# A helical minibinder against a Pseudomonas DUF3077 protein

The surface covered by the binder was largely helical and rich in leucine, valine, alanine and methionine, with scattered polar side chains. It belonged to a DUF3077 domain-containing protein from Pseudomonas, and the 72-residue minibinder lay across it with the first two of its three helices.

Target sequence: MKPPSFDELDSEAARRALDFYLNPTTSQRPVTDEPLVVAREDLNADEAITHAAALLRSVAATVFEAAEHQRGTVRDSLYTVMHLMNMARALLDRYIIEQEKADTQ

Starting binder: SPLLDRALAKLREAIELLVSALQQLSEEDKPGISEALNLVQEGMQIVAEATGDEEIIREVNEFVAESKEKVS

This is the structural model for those sequences.
Amino acid sequence: MKPPSFDELDSEAARRALDFYLNPTTSQRPVTDEPLVVAREDLNADEAITHAAALLRSVAATVFEAAEHQRGTVRDSLYTVMHLMNMARALLDRYIIEQEKADTQ
Amino acid sequence: SPLLDRALAKLREAIELLVSALQQLSEEDKPGISEALNLVQEGMQIVAEATGDEEIIREVNEFVAESKEKVS
Repeated sequence: MKPPSFDELDSEAARRALDFYLNPTTSQRPVTDEPLVVAREDLNADEAITHAAALLRSVAATVFEAAEHQRGTVRDSLYTVMHLMNMARALLDRYIIEQEKADTQ
Repeated sequence: SPLLDRALAKLREAIELLVSALQQLSEEDKPGISEALNLVQEGMQIVAEATGDEEIIREVNEFVAESKEKVS
């Protein structure tokens, strides 16, 4: 059986996923034992949450821009993702605000 | 789509950060962060579906399932 042809894949995300799977030095298994989660352990919880919130703002902007190039249900789905990110950010921002209040005591 | 690819990369990183945070937080601090993680995971799956690429969709679903297991 031939391996799948990576030259026929148009998406960089698909190529990165397959490269990651085929790279024996960093992942010897599919993503189920993903060491990338371990690589985030050097941030404390507050730092991780703050950085995640900034990423979610960036995602919201990115999917909004992507939606402008789409039509129909794909466009609607990307607007939904923007709303999901804004909702998730609100939850993270609440935690950040509560920690800032605790720190000023 | 290069925009969708960028969004997926950022979503992966955000999920990894939230999982790391949940593994460090006290139980009383987890509920809001856990709810945020669930929303982000749903968003990532929707972006993957928007690519129309079956390999991306499968990889994202496996990643999301793994991330749920790490915080369960």

All structures were computed, and every outcome came from comparing the scores of predicted interfaces, with nothing measured. Each step altered the incumbent, the best design up to that point. Substitutions and helix numbers refer to the binder.

## 1. L3F/L11F

Introducing L3F/L11F into helix 1 gave a far inferior score. Binder L3 had rested against target T62, E65 and A66, and L11 against target V59 and M85. The binder now docked differently, with F3 near target L91 and Y95 and F11 on target L56. One or both rings may have been too bulky for the original fit.

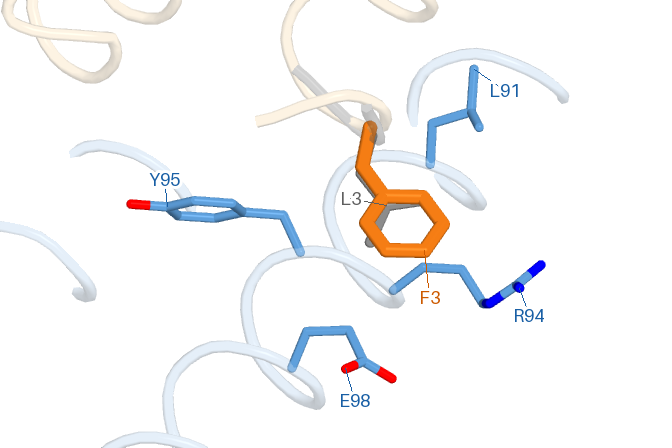
L3F with target L91, R94, Y95 and E98, the old binder laid onto the new pose (old side chain gray, new orange, target blue). These views use one predicted model apiece and draw its polar contacts as dashes; the description keeps to bonds found in a majority of the models.

## 2. L17K

L17K alone was far inferior by the score. The helix 1 leucine had lain among target R40, A48, H51 and A52, whereas the lysine met target T80 in a different pose. A positive charge was plausibly unwelcome so near the target's arginine.

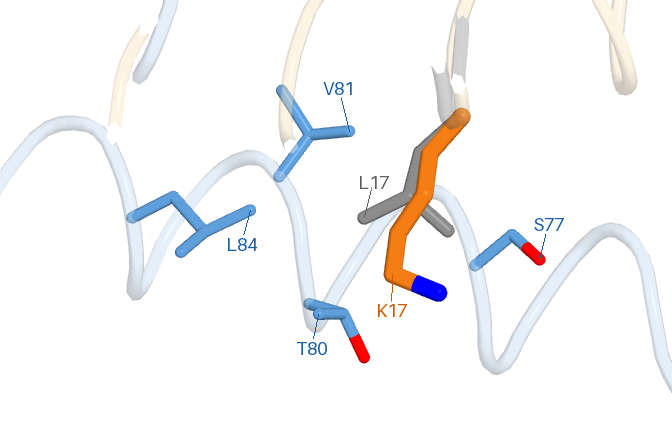
L17K with target S77, T80, V81 and L84, the old binder laid onto the new pose.

## 3. P2R/L17A

By the score, P2R/L17A was superior, and it became the incumbent. Binder position 2, at the start of helix 1, had no persistent target contact as either residue. The alanine at 17 kept only target A48 of the leucine's four neighbours. The larger side chain was evidently dispensable, but the contacts did not explain the gain or assign it to either substitution.

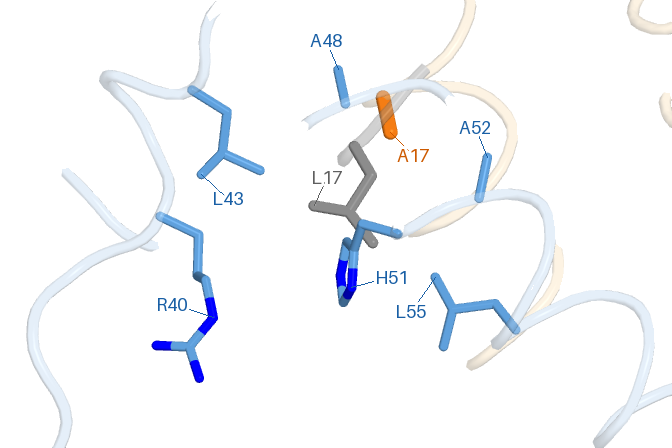
L17A with target R40, A48, H51 and A52.

## 4. G32L/M44H

The helix 2 pair G32L/M44H scored as superior and was carried forward. Binder G32 had only grazed target L91, while the leucine lay against target R94 and Y95. Position 44 made no lasting target contact before or after. Added nonpolar contact and leucine's greater helix propensity were plausible causes, although G32L was never tested alone and binder K10 lost its hydrogen bond to target T62.

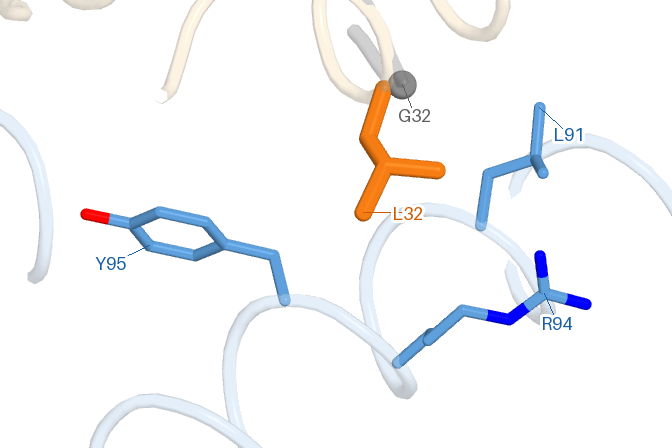
G32L with target L91, R94 and Y95.

## 5. A17L/Q24K

With A17L/Q24K in helix 1, the score was about level and the incumbent stayed. The restored leucine regained target R40, H51 and A52. Binder Q24 had hydrogen-bonded to the backbone of target L43 and A45, and lysine kept only the bond to L43. A gain and a loss may have cancelled, or both may have mattered little.

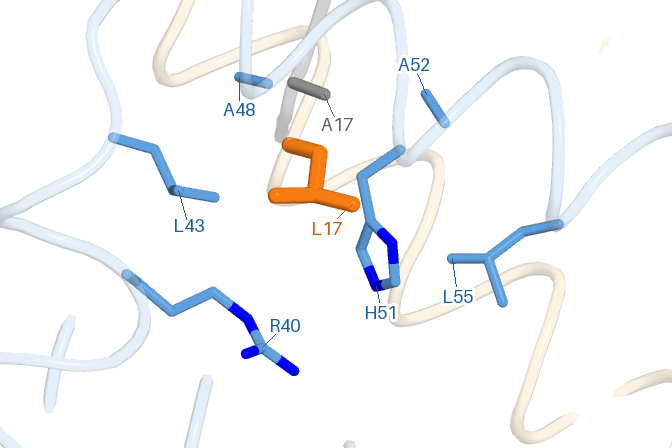
A17L with target R40, A48, H51 and A52.

## 6. E13Q/G43V

E13Q/G43V proved far inferior, and no reliable pose emerged. In helix 1, E13 had formed a salt bridge with target R40 and a hydrogen bond with target H51. In helix 2, G43 had sat just within reach of target V81, L84 and M85. Removing the charge or forcing a branched side chain into that gap could each have been responsible.

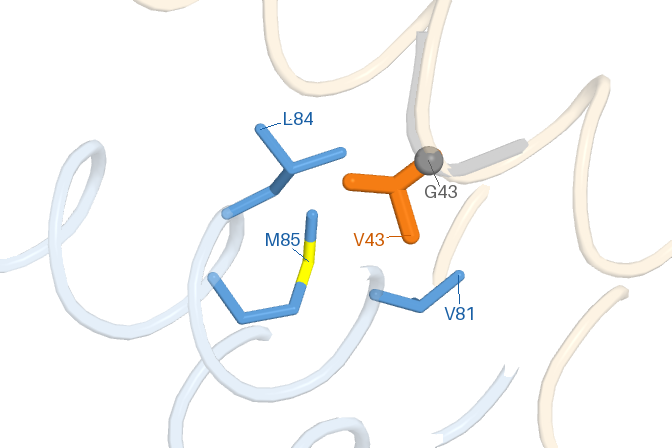
G43V with target V81, L84 and M85, the variant laid onto the earlier design's pose.

## 7. A21L/Q24N

The score for A21L/Q24N was far inferior, and the model could not place the binder with confidence. Late in helix 1, A21 had fitted against target A45 and I49, where leucine may have lacked room. Asparagine, one methylene shorter than Q24, may also have fallen short of the target backbone.

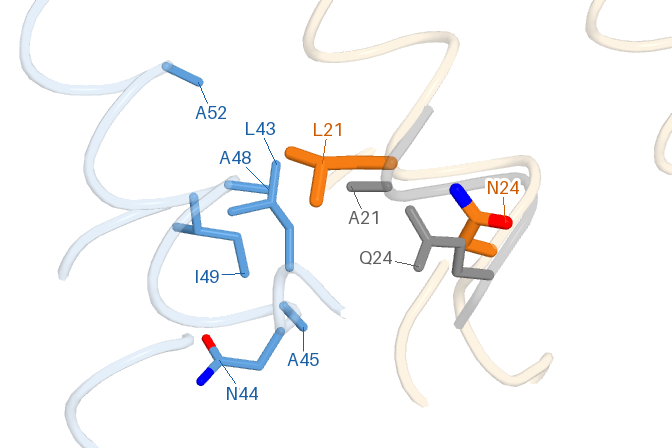
A21L/Q24N with target L43, N44, A45 and I49.

## 8. L3M/A14G

Two helix 1 substitutions, L3M/A14G, yielded a far inferior design by the score. Methionine retained target E65 and A66 but lost T62. Binder A14 had pressed its methyl group against target L55, which glycine scarcely reached. Glycine also tends to destabilize helices, so the cost may have involved both folding and contact.

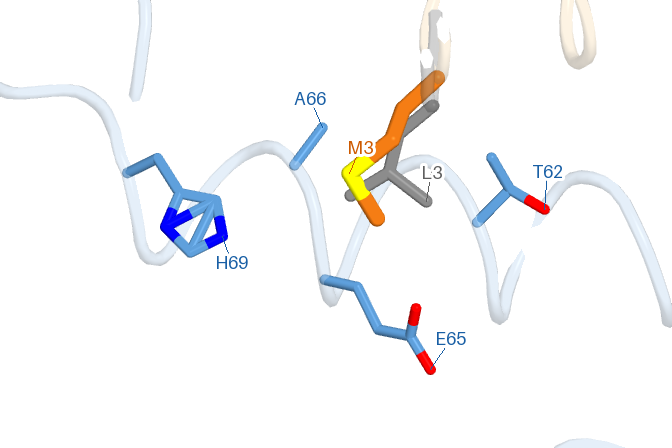
L3M with target T62, E65, A66 and H69.

## 9. E35A

E35A left the score essentially unchanged and was not kept. The helix 2 glutamate had leaned on target L91, which alanine only brushed. With small gains and losses elsewhere, neither the charge nor the length of this side chain appeared essential.

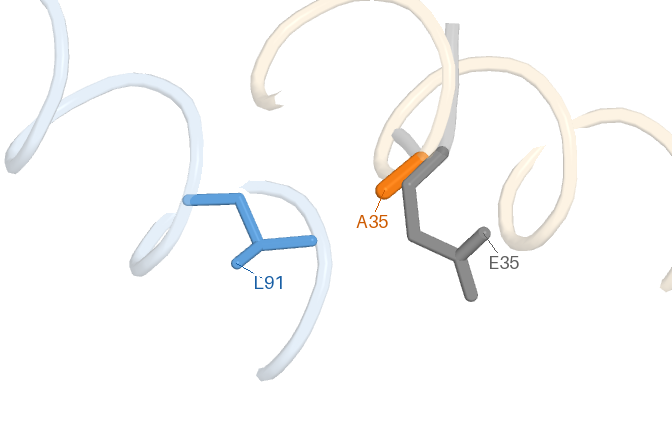
E35A with target L91.

## 10. F63M

The score was indifferent to F63M, so the incumbent stood. This helix 3 position had no consistent target contact with either hydrophobic side chain, which probably explained the lack of effect.

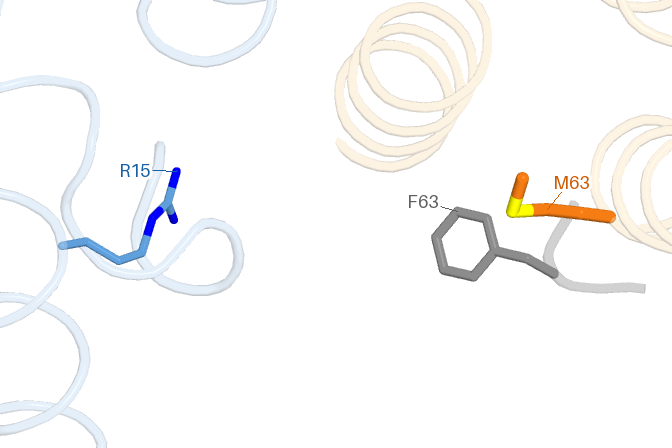
F63M with target R15.

## 11. V40T/E59L

V40T/E59L was inferior by the score. In helix 2, threonine kept the valine's contact with target L56 but brought a hydroxyl to a nonpolar patch, a possible desolvation cost. In helix 3, leucine reached target L22, where the glutamate had made no regular contact. That addition did not rescue the pair.

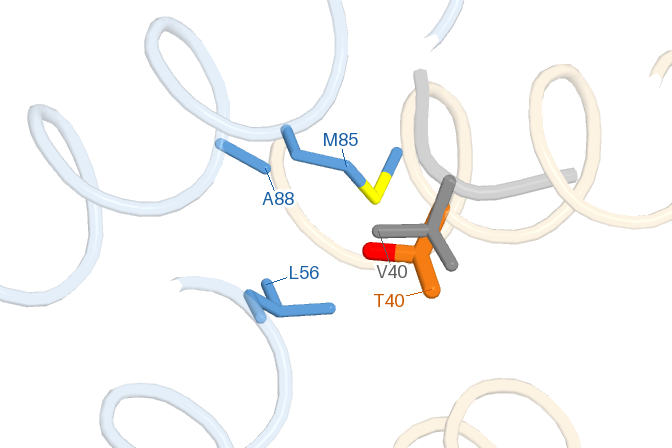
V40T with target L56, M85 and A88.

## 12. I33Y/V47L

Enlarging two helix 2 residues through I33Y/V47L produced a far inferior score. Tyrosine added target L92 to the isoleucine's neighbours, I49 and Y95, while position 47 moved from target V81 to V63. Binder L32 lost target R94, and binder L25 lost target Y95. The extra bulk may have disturbed the surrounding fit.

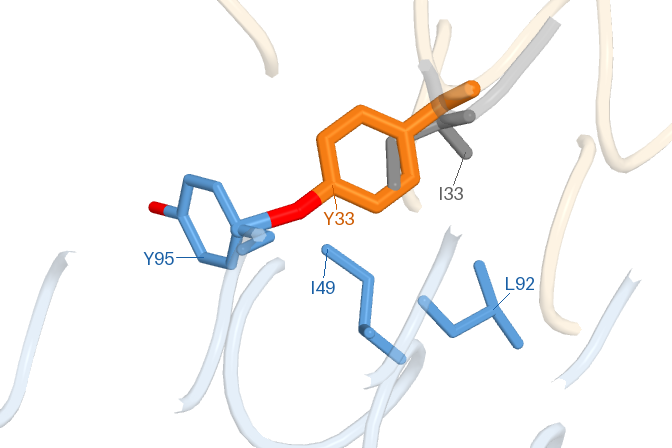
I33Y with target I49, L92 and Y95.

## 13. A21E/L39R

A21E/L39R scored as far inferior. Binder A21 had faced target A45 and I49, and L39 in helix 2 had covered target M87 and A88. In a new pose, the glutamate hydrogen-bonded to target S77 and the arginine to target S58. The original nonpolar sites presumably could not accommodate one or both charges.

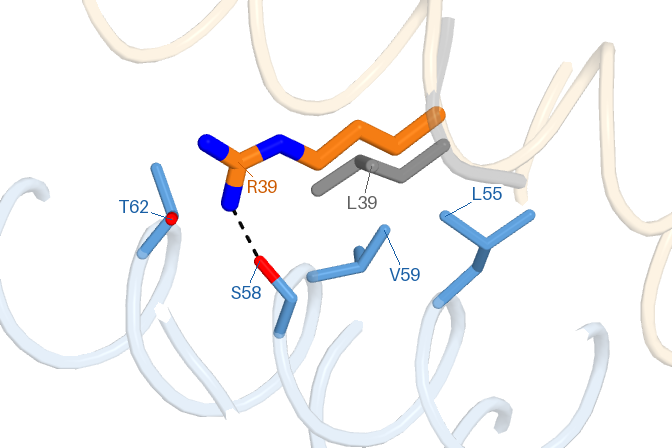
L39R with target L55, S58, V59 and T62, the old binder laid onto the new pose.

## 14. A17Y

A17Y roughly tied with the incumbent and was set aside. Where alanine had touched only target A48, the ring also reached target A39, L43, H51 and L55, but binder E13 lost its hydrogen bond to target H51. Position 17 thus seemed to accept uncharged side chains of very different sizes without rewarding bulk.

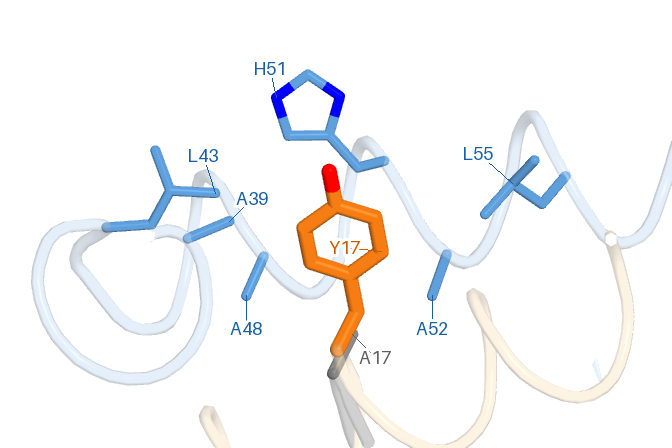
A17Y with target A39, L43, A48, H51 and L55.

## 15. L11Q

On its own, L11Q was superior by the score and became the incumbent. The helix 1 leucine had touched target V59 and M85, and glutamine kept only V59. Meanwhile binder A14 gained target L56, binder V40 gained target M85 and binder A50 recovered target L78, though contacts with target A66 and Y95 were shed by binder L4 and L25. The more flexible side chain may have let both helices settle against the nonpolar centre.

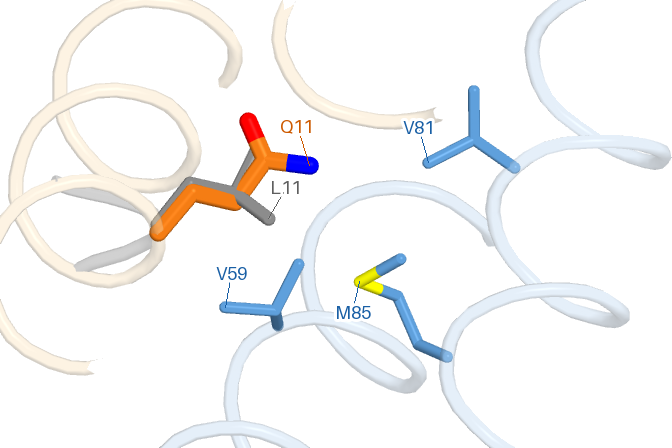
L11Q with target V59, V81 and M85.

## 16. L32I

Little changed in the score with L32I, and the leucine was retained. Isoleucine preserved the helix 2 contacts with target R94 and Y95 and added target L91. Either aliphatic shape appeared to serve.

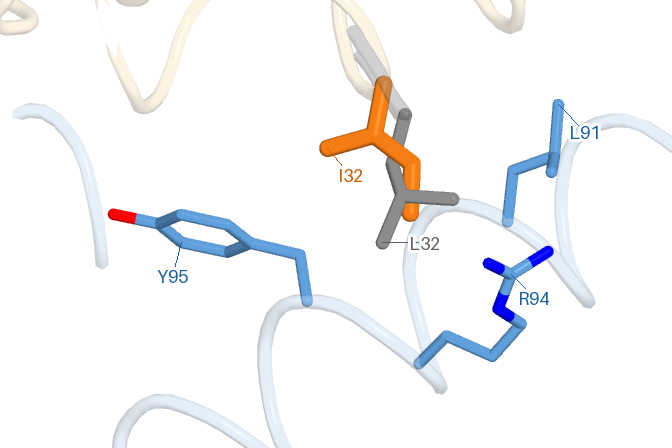
L32I with target L91, R94 and Y95.

## 17. L25F/A50P

By the score, L25F/A50P was far inferior. In the loop after helix 1, phenylalanine added target I49 to the leucine's contact with target A45. Proline lost the alanine's contact with target L78, and the pose shifted. Lacking a backbone amide hydrogen, proline may have distorted the end of helix 2, though the ring could not be cleared of a part.

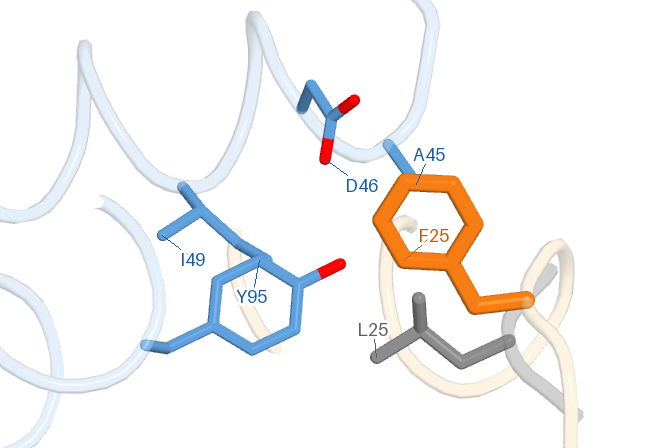
L25F with target A45, D46, I49 and Y95.

## 18. Q11Y/L39D

The combination Q11Y/L39D returned a far inferior score. The binder adopted another pose, with position 11 moving from target V59 to L56. Aspartate gave up the leucine's contacts with target M87 and A88 and only skimmed target L55 and V59. An aromatic at 11 and a charge at 39 had each accompanied an earlier change of pose, but neither was tested alone.

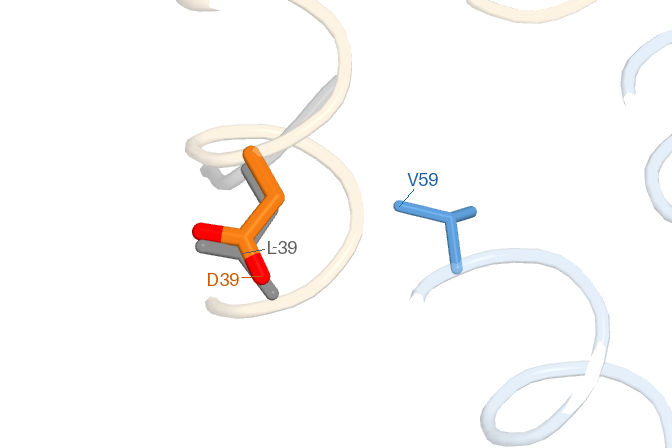
L39D with target V59, the old binder laid onto the new pose.

## 19. K10Q/V47R

K10Q/V47R came out inferior by the score. In helix 1, glutamine kept the lysine's hydrogen bond to target S58 and its contact with target L55, but lost target V59. In helix 2, arginine hardly engaged target V81, which valine had covered, and binder A50 lost target L78. Thinner nonpolar packing was a likely cause.

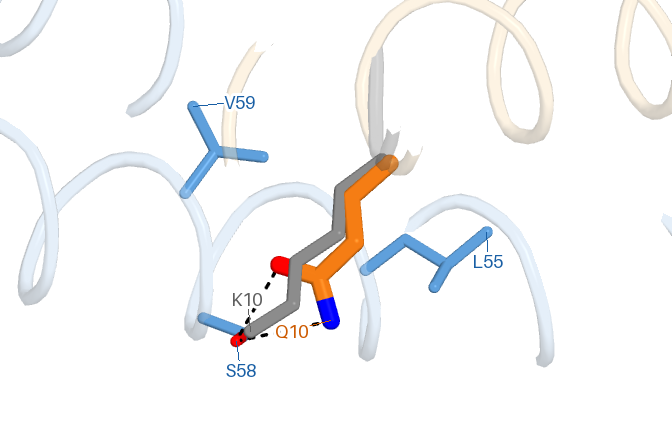
K10Q with target L55, S58 and V59, the old binder laid onto the new pose.

## The final design

The best design came from step 15 and carried P2R/L11Q/L17A/G32L/M44H. It was far superior to the start by the score, with a confidently predicted interface.

Final binder: SRLLDRALAKQREAIEALVSALQQLSEEDKPLISEALNLVQEGHQIVAEATGDEEIIREVNEFVAESKEKVS

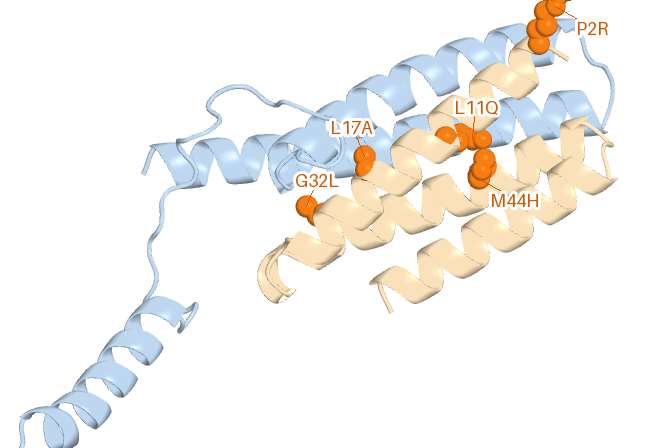
The final complex, with the target pale blue, the binder pale orange and side chains that differ from the start as orange spheres.

## What the target wanted from a binder

The predictions favored a close, largely aliphatic fit. Binder A14, L18 and V40 covered target A52, L55, L56, M85 and L92, while L39 and V47 covered target M87, A88 and V81. Leucine or isoleucine at binder position 32 suited target R94 and Y95. Small residues remained at 21, 43 and 50, although their alternatives were tried only in pairs.

The favored designs also kept three polar anchors: binder E13 to target R40 and H51, binder K10 to target S58, and binder Q24 to the backbone of target L43 and A45. Glutamine was preferred to leucine at binder position 11, whereas positions 35 and 63 tolerated the changes tried.

The clearest single thing to avoid was lysine at binder position 17. With less certainty, the predictions disfavored aromatics at 3, 11 and 33, charges at 21, 39 and 47, and new glycine or proline in the contacting helices. Extra contacts alone did not ensure a better predicted interface.